A tyrosine on one of the target's helices lies at the heart of this site, with aliphatic side chains and arginines for neighbours. The target is a DUF2948 domain-containing protein from Rhodobacterales, and the binder is a 65-residue minibinder. Every statement about binding rests on prediction: structures and outcomes alike are computed, not measured.

Target sequence: MSPKNSTEKPSVEERLLASIDLIDASKACALLRIETDDPEGAMQAMGRDDAIIILVQNGRTRLRLFQFDTANNRVFDVVRAILQVRPPHISNLRMVYWMAREHVDFGCAPAQRFGNDDAAIVAAFRRYIDAVYHGRSRQKRNRRPNPTFQRAF

Starting binder: MLTEEEKEILKKAMRRTLEIIQKYTGQKIDKEDVVDLVFDGPQTLESVLKTFLFIALFYLSGFNQ

Predicted complex (target, then binder):
């Protein structure tokens, strides 16, 4: 491992975080035209209502910018639609990573198609959670006494 | 391509690493969710390790689930 010896070379962490377009609660409220003296509280409330995906960094609200339909001062409808079908055990980190990772159905990240291919995005997400659900839920159900779903192994 | 045995070794190591990260950061981490996420993509050593390191750095930067 080579030591870092230049102020011109950002650390791996700095490069990683710079590749992510995160905004704080104050900026998010501005994009949504929410006037409040408590932007943190406003965004946390939206997160609890399944209206937006919240990440928390060191106790402070962070949001991925791609969720915002900035031309219309709202969160993209598809974000709420996805949250309506999300299983409770799927973390917010996993949600935003799925949205930002290239998907074969679109040839790009689903987030790049928000507002354009919403029905296809929700369908792709449903297939994703079905695969996750069957893998984890089958293991979980097989550990409980349930005579209709006993494993054959 | 990783073999099934190599995948299981990596998954165990990742779970243990996440336990340590959780302990020292105070983060609540669903270790199985993270492992599932890491293996959702290409299952080459490079992809698996790069994805895991990205997620580990995310938690070490103070993010939580």
């Amino acid at each position: 491992m080579s030591p870092k010896n230049s102020t011109e070379k950002p650390s791996v962490e700095e490069r990683l975080l710079a590749s992510i377009d995160l905004i704080d609660a104050s900026k998010a409220c501005a994009l949504l035209r929410i006037e409040t003296d408590d932007p943190e509280g406003a965004m946390q409330a939206m997160g609890r209502d399944d209206a937006i995906i919240i990440l928390v960094q060191n106790g402070r609200t962070r949001l991925r910018l791609f969720q915002f339909d900035t031309a219309n001062n709202r969160v993209f409808d598809v974000v709420r639609a996805i949250l309506q079908v999300r299983p409770p055990h799927i973390s917010n980190l996993r949600m935003v990573y799925w949205m930002a990772r290239e998907h074969v159905d679109f040839g790009c990240a689903p987030a790049q198609r928000f507002g354009n291919d919403d029905a296809a995005i929700v369908a792709a997400f449903r297939r994703y959670i079905d695969a996750v659900y069957h893998g984890r839920s089958r293991q979980k159900r097989n550990r409980r006494p349930n005579p209709t779903f006993q494993r054959a192994f | 391509m990783l073999t099934e045995e190599e995948k299981e070794i990596l998954k165990k190591a990742m779970r243990r690493t996440l336990e340590i990260i959780q302990k020292y950061t105070g983060q609540k981490i669903d270790k199985e969710d993270v492992v599932d996420l890491v293996f959702d993509g290409p299952q080459t050593l490079e992809s698996v390790l790069k994805t895991f390191l990205f997620i580990a750095l995310f938690y070490l930067s103070g993010f939580n689930q």

That tyrosine is target Tyr97, and the starting binder surrounds it with Leu37, Thr51 and Phe54. Aspartates on binder helix 2 pair with target arginines, while helix 3 and the tail after it cover a nonpolar patch formed by target Leu16, Ile20, Leu22, Leu55 and Leu93. Each candidate mutates the baseline, the best binder so far, and is compared with it.

## Candidate 1: positions 57 and 63

Flag on p.Leu57Ile with p.Phe63Ile: possible loss of predicted affinity. In the baseline, binder Leu57 rests against target Glu13 and Leu16, and the tail's Phe63 lies among target Leu22, Leu55, Gln57 and Arg62. The variant cannot be placed reliably on the target, so contacts do not show whether the altered branching or the missing ring is responsible.

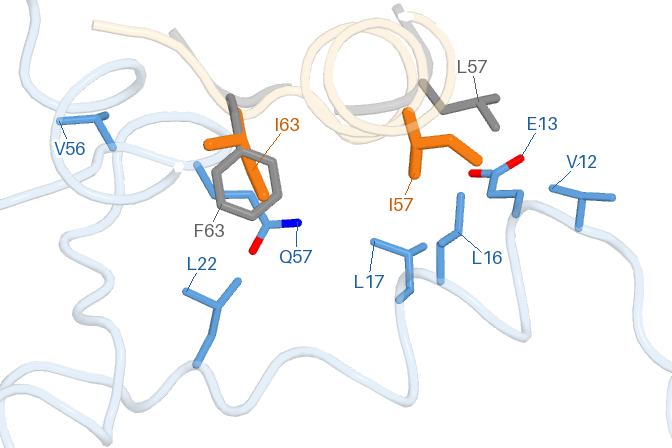
Binder p.Phe63Ile and p.Leu57Ile near target Glu13, Leu16, Leu22 and Gln57, with old side chains in gray, new ones in orange and target residues in blue. The close-ups each come from a single predicted structure, whose polar contacts are dashed; the discussion ignores those that don't recur across predictions.

## Candidate 2: position 57

The computed verdict on p.Leu57Ala is essentially unchanged binding. The alanine, on helix 3, gives up target Glu13 but still reaches target Leu16. This suggests that the leucine's full length contributes little in the starting pose. The baseline keeps Leu57.

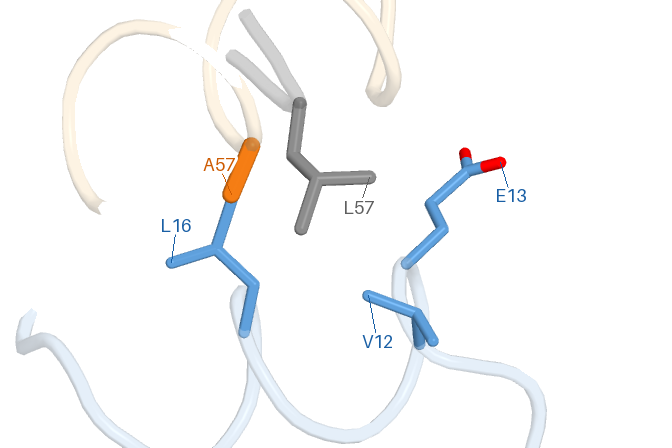
Binder p.Leu57Ala beside target Val12, Glu13 and Leu16.

## Candidate 3: positions 62 and 63

The p.Gly62Ile and p.Phe63Asn pair is predicted to leave this binder less able to bind the target. Binder Gly62 ordinarily shares a backbone hydrogen bond with target Asn58. Isoleucine could restrict that loop's shape, and asparagine is a small, polar substitute for a ring lying against leucines. Without a dependable model of the complex, both explanations remain conjecture.

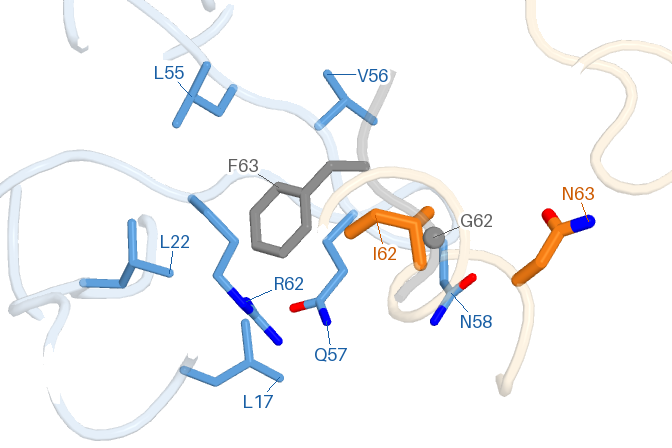
Binder p.Phe63Asn and p.Gly62Ile, laid onto the baseline's pose, near target Leu22, Leu55, Gln57, Asn58 and Arg62.

## Candidate 4: positions 57 and 63

The variant with p.Leu57Met and p.Phe63Leu loses predicted affinity. Both side chains stay hydrophobic, yet no trustworthy pose emerges. Every candidate that replaces binder Phe63 has fallen behind, while trimming Leu57 alone is tolerated. The starting pose therefore probably relies on the Phe63 ring, although no variant isolates it.

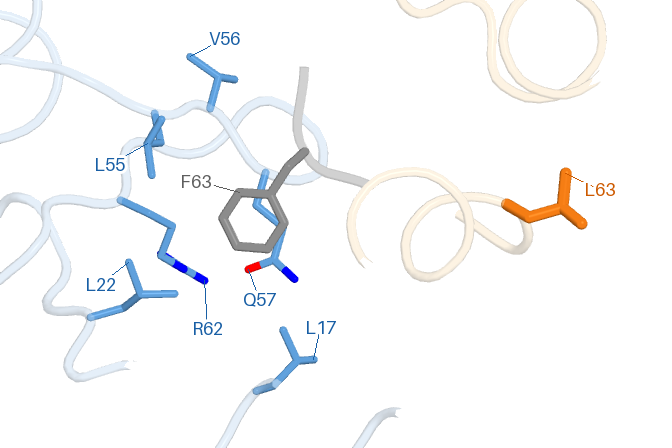
Binder p.Phe63Leu among target Leu22, Leu55, Gln57 and Arg62.

## Candidate 5: position 32

Flag on p.Glu32Gln: possibly no effect on predicted affinity. Binder Glu32, on helix 2, only grazes target Arg136, and the neutral glutamine makes no lasting contact. A charge this peripheral appears to count for little. The starting design remains the baseline.

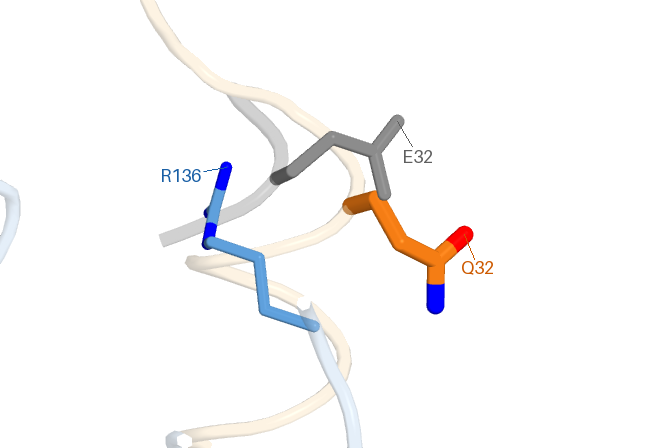
Binder p.Glu32Gln near target Arg136.

## Candidate 6: positions 54 and 58

The computed verdict on p.Phe54Ser with p.Phe58Tyr is improved binding. Binder Phe54 lies against target Ile20 and Tyr97; the serine lets go of Ile20, stays against Tyr97 and hydrogen-bonds to it. One helical turn along, Tyr58 keeps target Leu55 and Leu93 and adds Ile20 and Tyr97. Binder Ile55 now meets target Tyr97 too.

Removing one bulky ring may let its neighbours settle closer, but the credit cannot be divided between the mutations. Both enter the baseline.

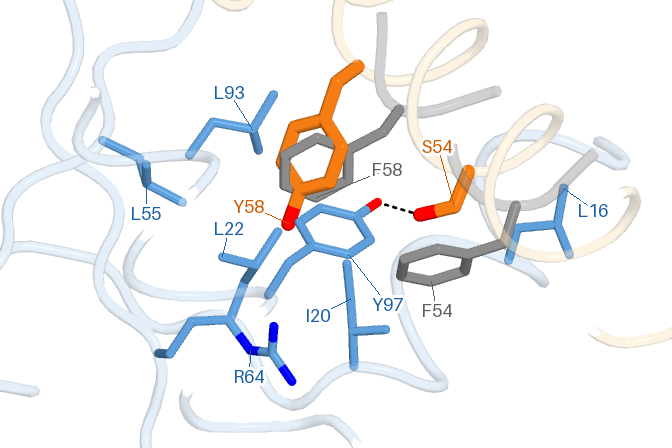
Binder p.Phe58Tyr and p.Phe54Ser with target Ile20, Leu55, Leu93 and Tyr97.

## Candidate 7: positions 37 and 58

The p.Leu37Gly and p.Tyr58Arg pair is expected to leave this binder far less able to bind the target. Baseline Leu37 nestles against target Leu93, Arg94 and Tyr97, with a backbone hydrogen bond to target Arg101. Glycine removes that side chain and tends to loosen helices, while arginine at 58 brings a charge to a largely nonpolar patch. Either could be costly, and there is no reliable pose to tell them apart.

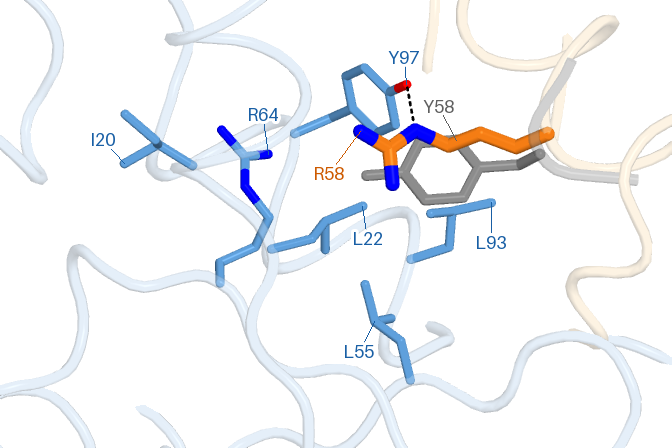
Binder p.Tyr58Arg with target Ile20, Leu55, Arg64, Leu93 and Tyr97.

## Candidate 8: positions 50 and 58

The variant with p.Lys50Phe and p.Tyr58Phe gains predicted affinity. Binder Lys50 has no stable partner, whereas Phe50 lies against target Arg15 and Leu16. The restored Phe58 contacts target Leu22, Leu55 and Gln57, and its backbone hydrogen-bonds to that glutamine.

The binder also shifts. Its Asp33 and Ser54 gain hydrogen bonds to target Ser91 and Ser19 respectively, and its Glu46 forms a salt bridge with target Arg15. The tail loses hydrogen bonds to target Gln57 and Asn58, and binder Phe63 leaves target Leu55. Helix 3 seems to take over work from the tail, though neither mutation is tested alone. Both carry forward.

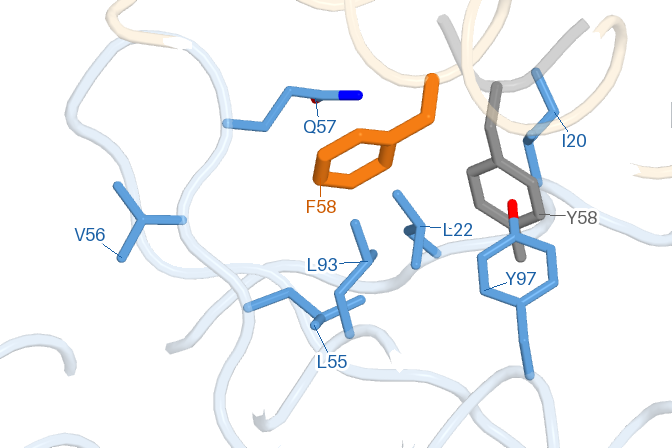
Binder p.Tyr58Phe with target Ile20, Leu22, Leu55, Gln57 and Leu93.

## Candidate 9: positions 57 and 65

Flag on p.Leu57Phe with p.Gln65Tyr: possible large loss of predicted affinity. Binder Leu57 now sits against target Leu16 and Ile20, but phenylalanine there holds no steady contact. Tyr65 reaches target Leu93, where the glutamine had no partner. The pose moves, adding contacts with target Tyr97 and Arg101 while breaking the hydrogen bonds to target Ser19 and Ser91 and parting binder Leu53 from target Leu16. The new contacts apparently fail to repay those lost.

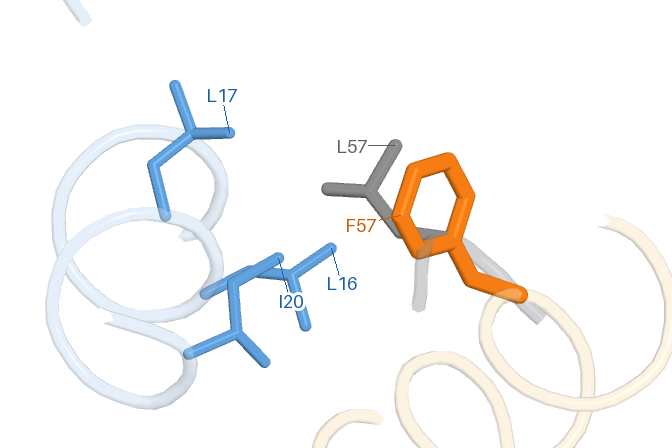
Binder p.Leu57Phe beside target Leu16, Leu17 and Ile20.

## Candidate 10: positions 39 and 59

The computed verdict on p.Phe39Trp with p.Tyr59Ile is reduced binding. Neither ring at binder position 39 engages the target, and Ile59 loses only a glancing contact with target Leu93. The pose shifts, bringing binder Asp33 against target Arg94. These contacts do not explain the loss; altered packing between the binder's own helices is one possibility.

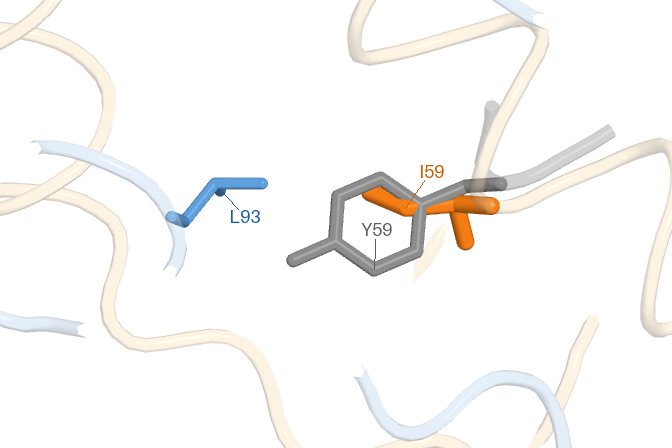
Binder p.Tyr59Ile near target Leu93.

## Candidate 11: positions 39 and 54

The p.Phe39Val and p.Ser54Gln pair is predicted to leave this binder far less able to bind the target. Gln54 keeps the serine's hydrogen bonds to target Ser19 and Tyr97 and also touches target Ile20. However, the binder moves: its Glu46 and Phe50 both lose target Arg15, and its Leu57 loses target Ile20. The longer side chain may displace helix 3, or Val39, which makes no steady target contact, may support the fold less well.

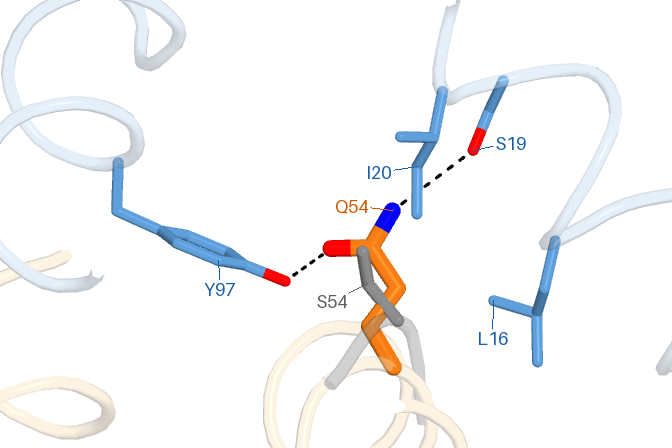
Binder p.Ser54Gln with target Leu16, Ser19, Ile20 and Tyr97.

## Candidate 12: positions 36 and 53

The variant with p.Asp36Phe and p.Leu53Met loses predicted affinity. Met53 contacts target Leu16, as the leucine does. Phe36 leans on target Arg94, which the aspartate only brushes, and binder Asp40 loses its salt bridge to that arginine. Trading a charge pair for a ring contact is a plausible cause, although the methionine may contribute.

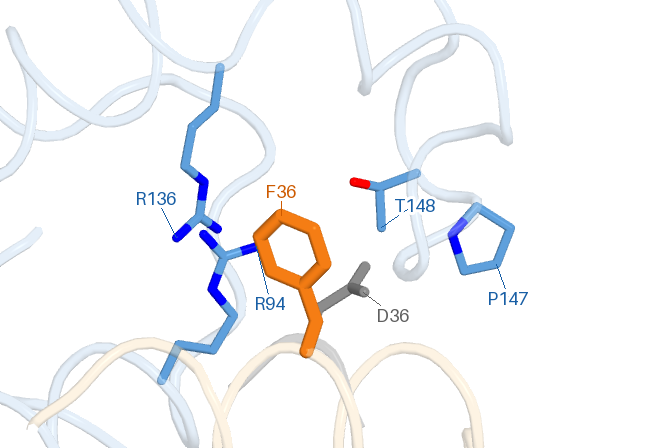
Binder p.Asp36Phe near target Arg94 and Arg136.

## Candidate 13: positions 27 and 43

Flag on p.Gln27Lys with p.Gln43Val: possible large loss of predicted affinity. Both positions lie in binder loops. Gln27 rests against target Asn58 and hydrogen-bonds to its backbone, while Gln43 has no regular partner. Lysine may fail to reproduce the amide's fit, or valine may strain its loop. The variant's placement is too uncertain to decide.

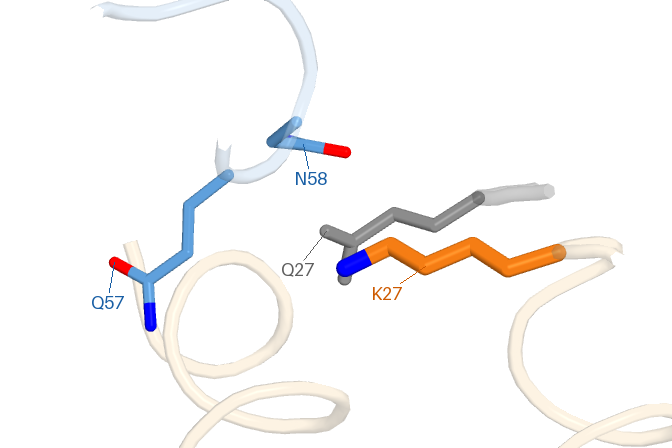
Binder p.Gln27Lys beside target Gln57 and Asn58.

## Candidate 14: position 57

The computed verdict on p.Leu57Trp is reduced binding. Tryptophan retains target Ile20 but loses Leu16, and a new contact between binder Thr51 and target Tyr97 does not make up the difference. Alanine was tolerated here in the earlier pose, and phenylalanine was part of a large loss, so excess bulk looks like the main hazard at this position.

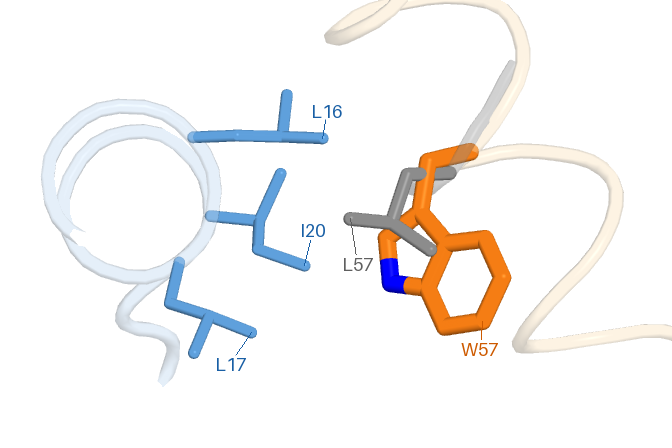
Binder p.Leu57Trp beside target Leu16, Leu17 and Ile20.

## Candidate 15: position 37

The p.Leu37Ile mutation is expected to leave this binder far better able to bind the target. Isoleucine has the same partners as leucine: target Leu93, Arg94 and Tyr97, plus Arg101 through a backbone hydrogen bond. The differences appear nearby, where binder Asp36 forms a salt bridge with target Arg94 and binder Thr51 meets target Tyr97. Branching closer to the backbone may seat the helices more snugly, though the residue's own contacts do not explain so large a gain. The mutation joins the baseline.

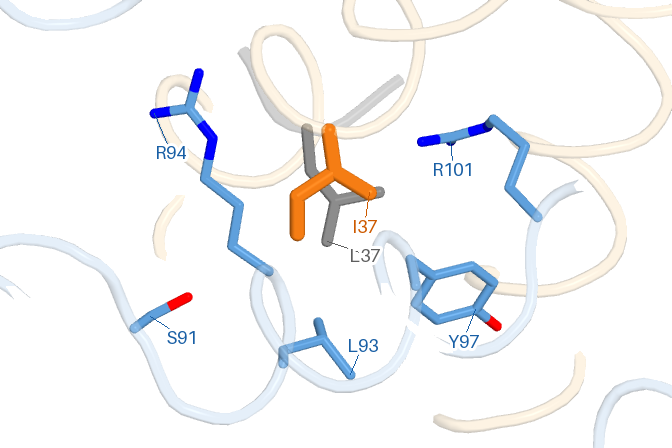
Binder p.Leu37Ile among target Ser91, Leu93, Arg94, Tyr97 and Arg101.

## Candidate 16: position 58

The p.Phe58Val variant loses predicted affinity. Baseline Phe58 spans target Leu22, Leu55, Gln57 and Leu93. Valine preserves the backbone hydrogen bond to target Gln57, but its side chain reaches only target Ile20. It is probably too short to fill the space that the ring occupies.

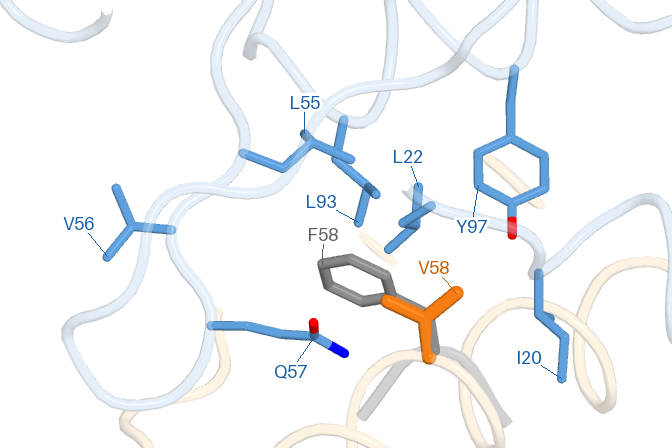
Binder p.Phe58Val with target Ile20, Leu22, Leu55, Gln57 and Leu93.

## Candidate 17: positions 40 and 58

Flag on p.Asp40Glu with p.Phe58Asp: possible large loss of predicted affinity. Glu40 keeps the salt bridge to target Arg94 and the hydrogen bond to target Tyr128. Asp58 exchanges the ring's contacts for a salt bridge with target Arg64 and a hydrogen bond to target Tyr97. Binder Asp33 and Asp36 also gain salt bridges, to target Arg94 and Arg136 respectively. The added charge pairs seemingly cannot replace hydrophobic packing at 58, a reading consistent with the valine result, though Glu40 may share the cost.

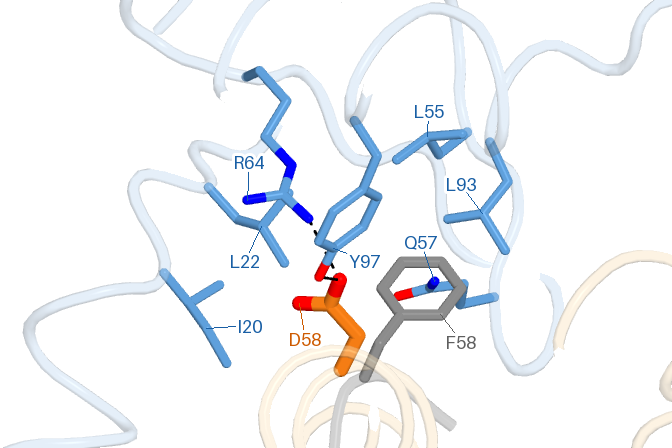
Binder p.Phe58Asp with target Leu22, Leu55, Arg64, Leu93 and Tyr97.

## What the target wants

The best design overall is candidate 15, predicted to bind far better than the start. It carries p.Leu37Ile, p.Lys50Phe and p.Phe54Ser, with position 58 back at its original phenylalanine.

Final binder: MLTEEEKEILKKAMRRTLEIIQKYTGQKIDKEDVVDIVFDGPQTLESVLFTFLSIALFYLSGFNQ

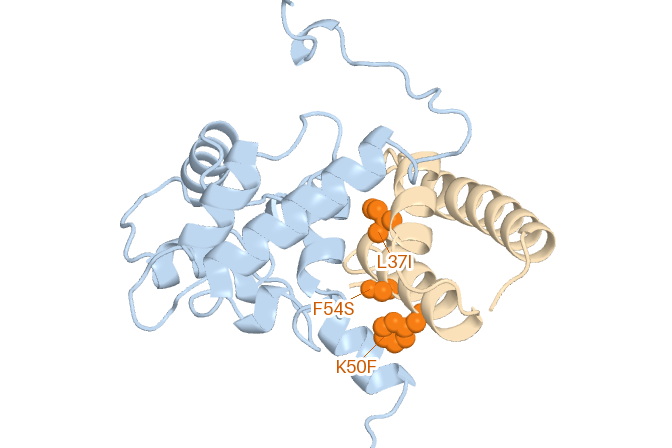
The whole final complex, with the target in pale blue, the binder in pale orange and side chains that differ from the start as orange spheres.

On binder helix 2, the predictions favor isoleucine at 37, set against target Leu93, Arg94 and Tyr97; this is the only gain traced to a single mutation. Beside it they favor aspartates at 36 and 40 to pair with target Arg94, with Asp40 also hydrogen-bonding to target Tyr128.

On helix 3, they favor a hydrophobic face: Phe50 against target Arg15 and Leu16, leucines at 53 and 57 over the target's Leu16 and Ile20 patch, and an aromatic ring at 58 toward target Leu22, Leu55 and Leu93. Within that face, a small polar serine at 54 links target Ser19 and Tyr97, flanked by binder Thr51 and Ile55. Around the edge, binder Gln27, Asp33 and Glu46 supply polar partners for target Asn58, Ser91 and Arg15 respectively.

The predictions disfavor a bulky ring at 57 and a short side chain at 58. With less certainty, because the mutations come in pairs, they also disfavor a charge at 58, glycine at 37, glutamine at 54, a ring at 36, and replacing Gln27 or Phe39. Throughout, they favor keeping the nonpolar patch covered and the existing polar pairs intact over adding contacts that displace them.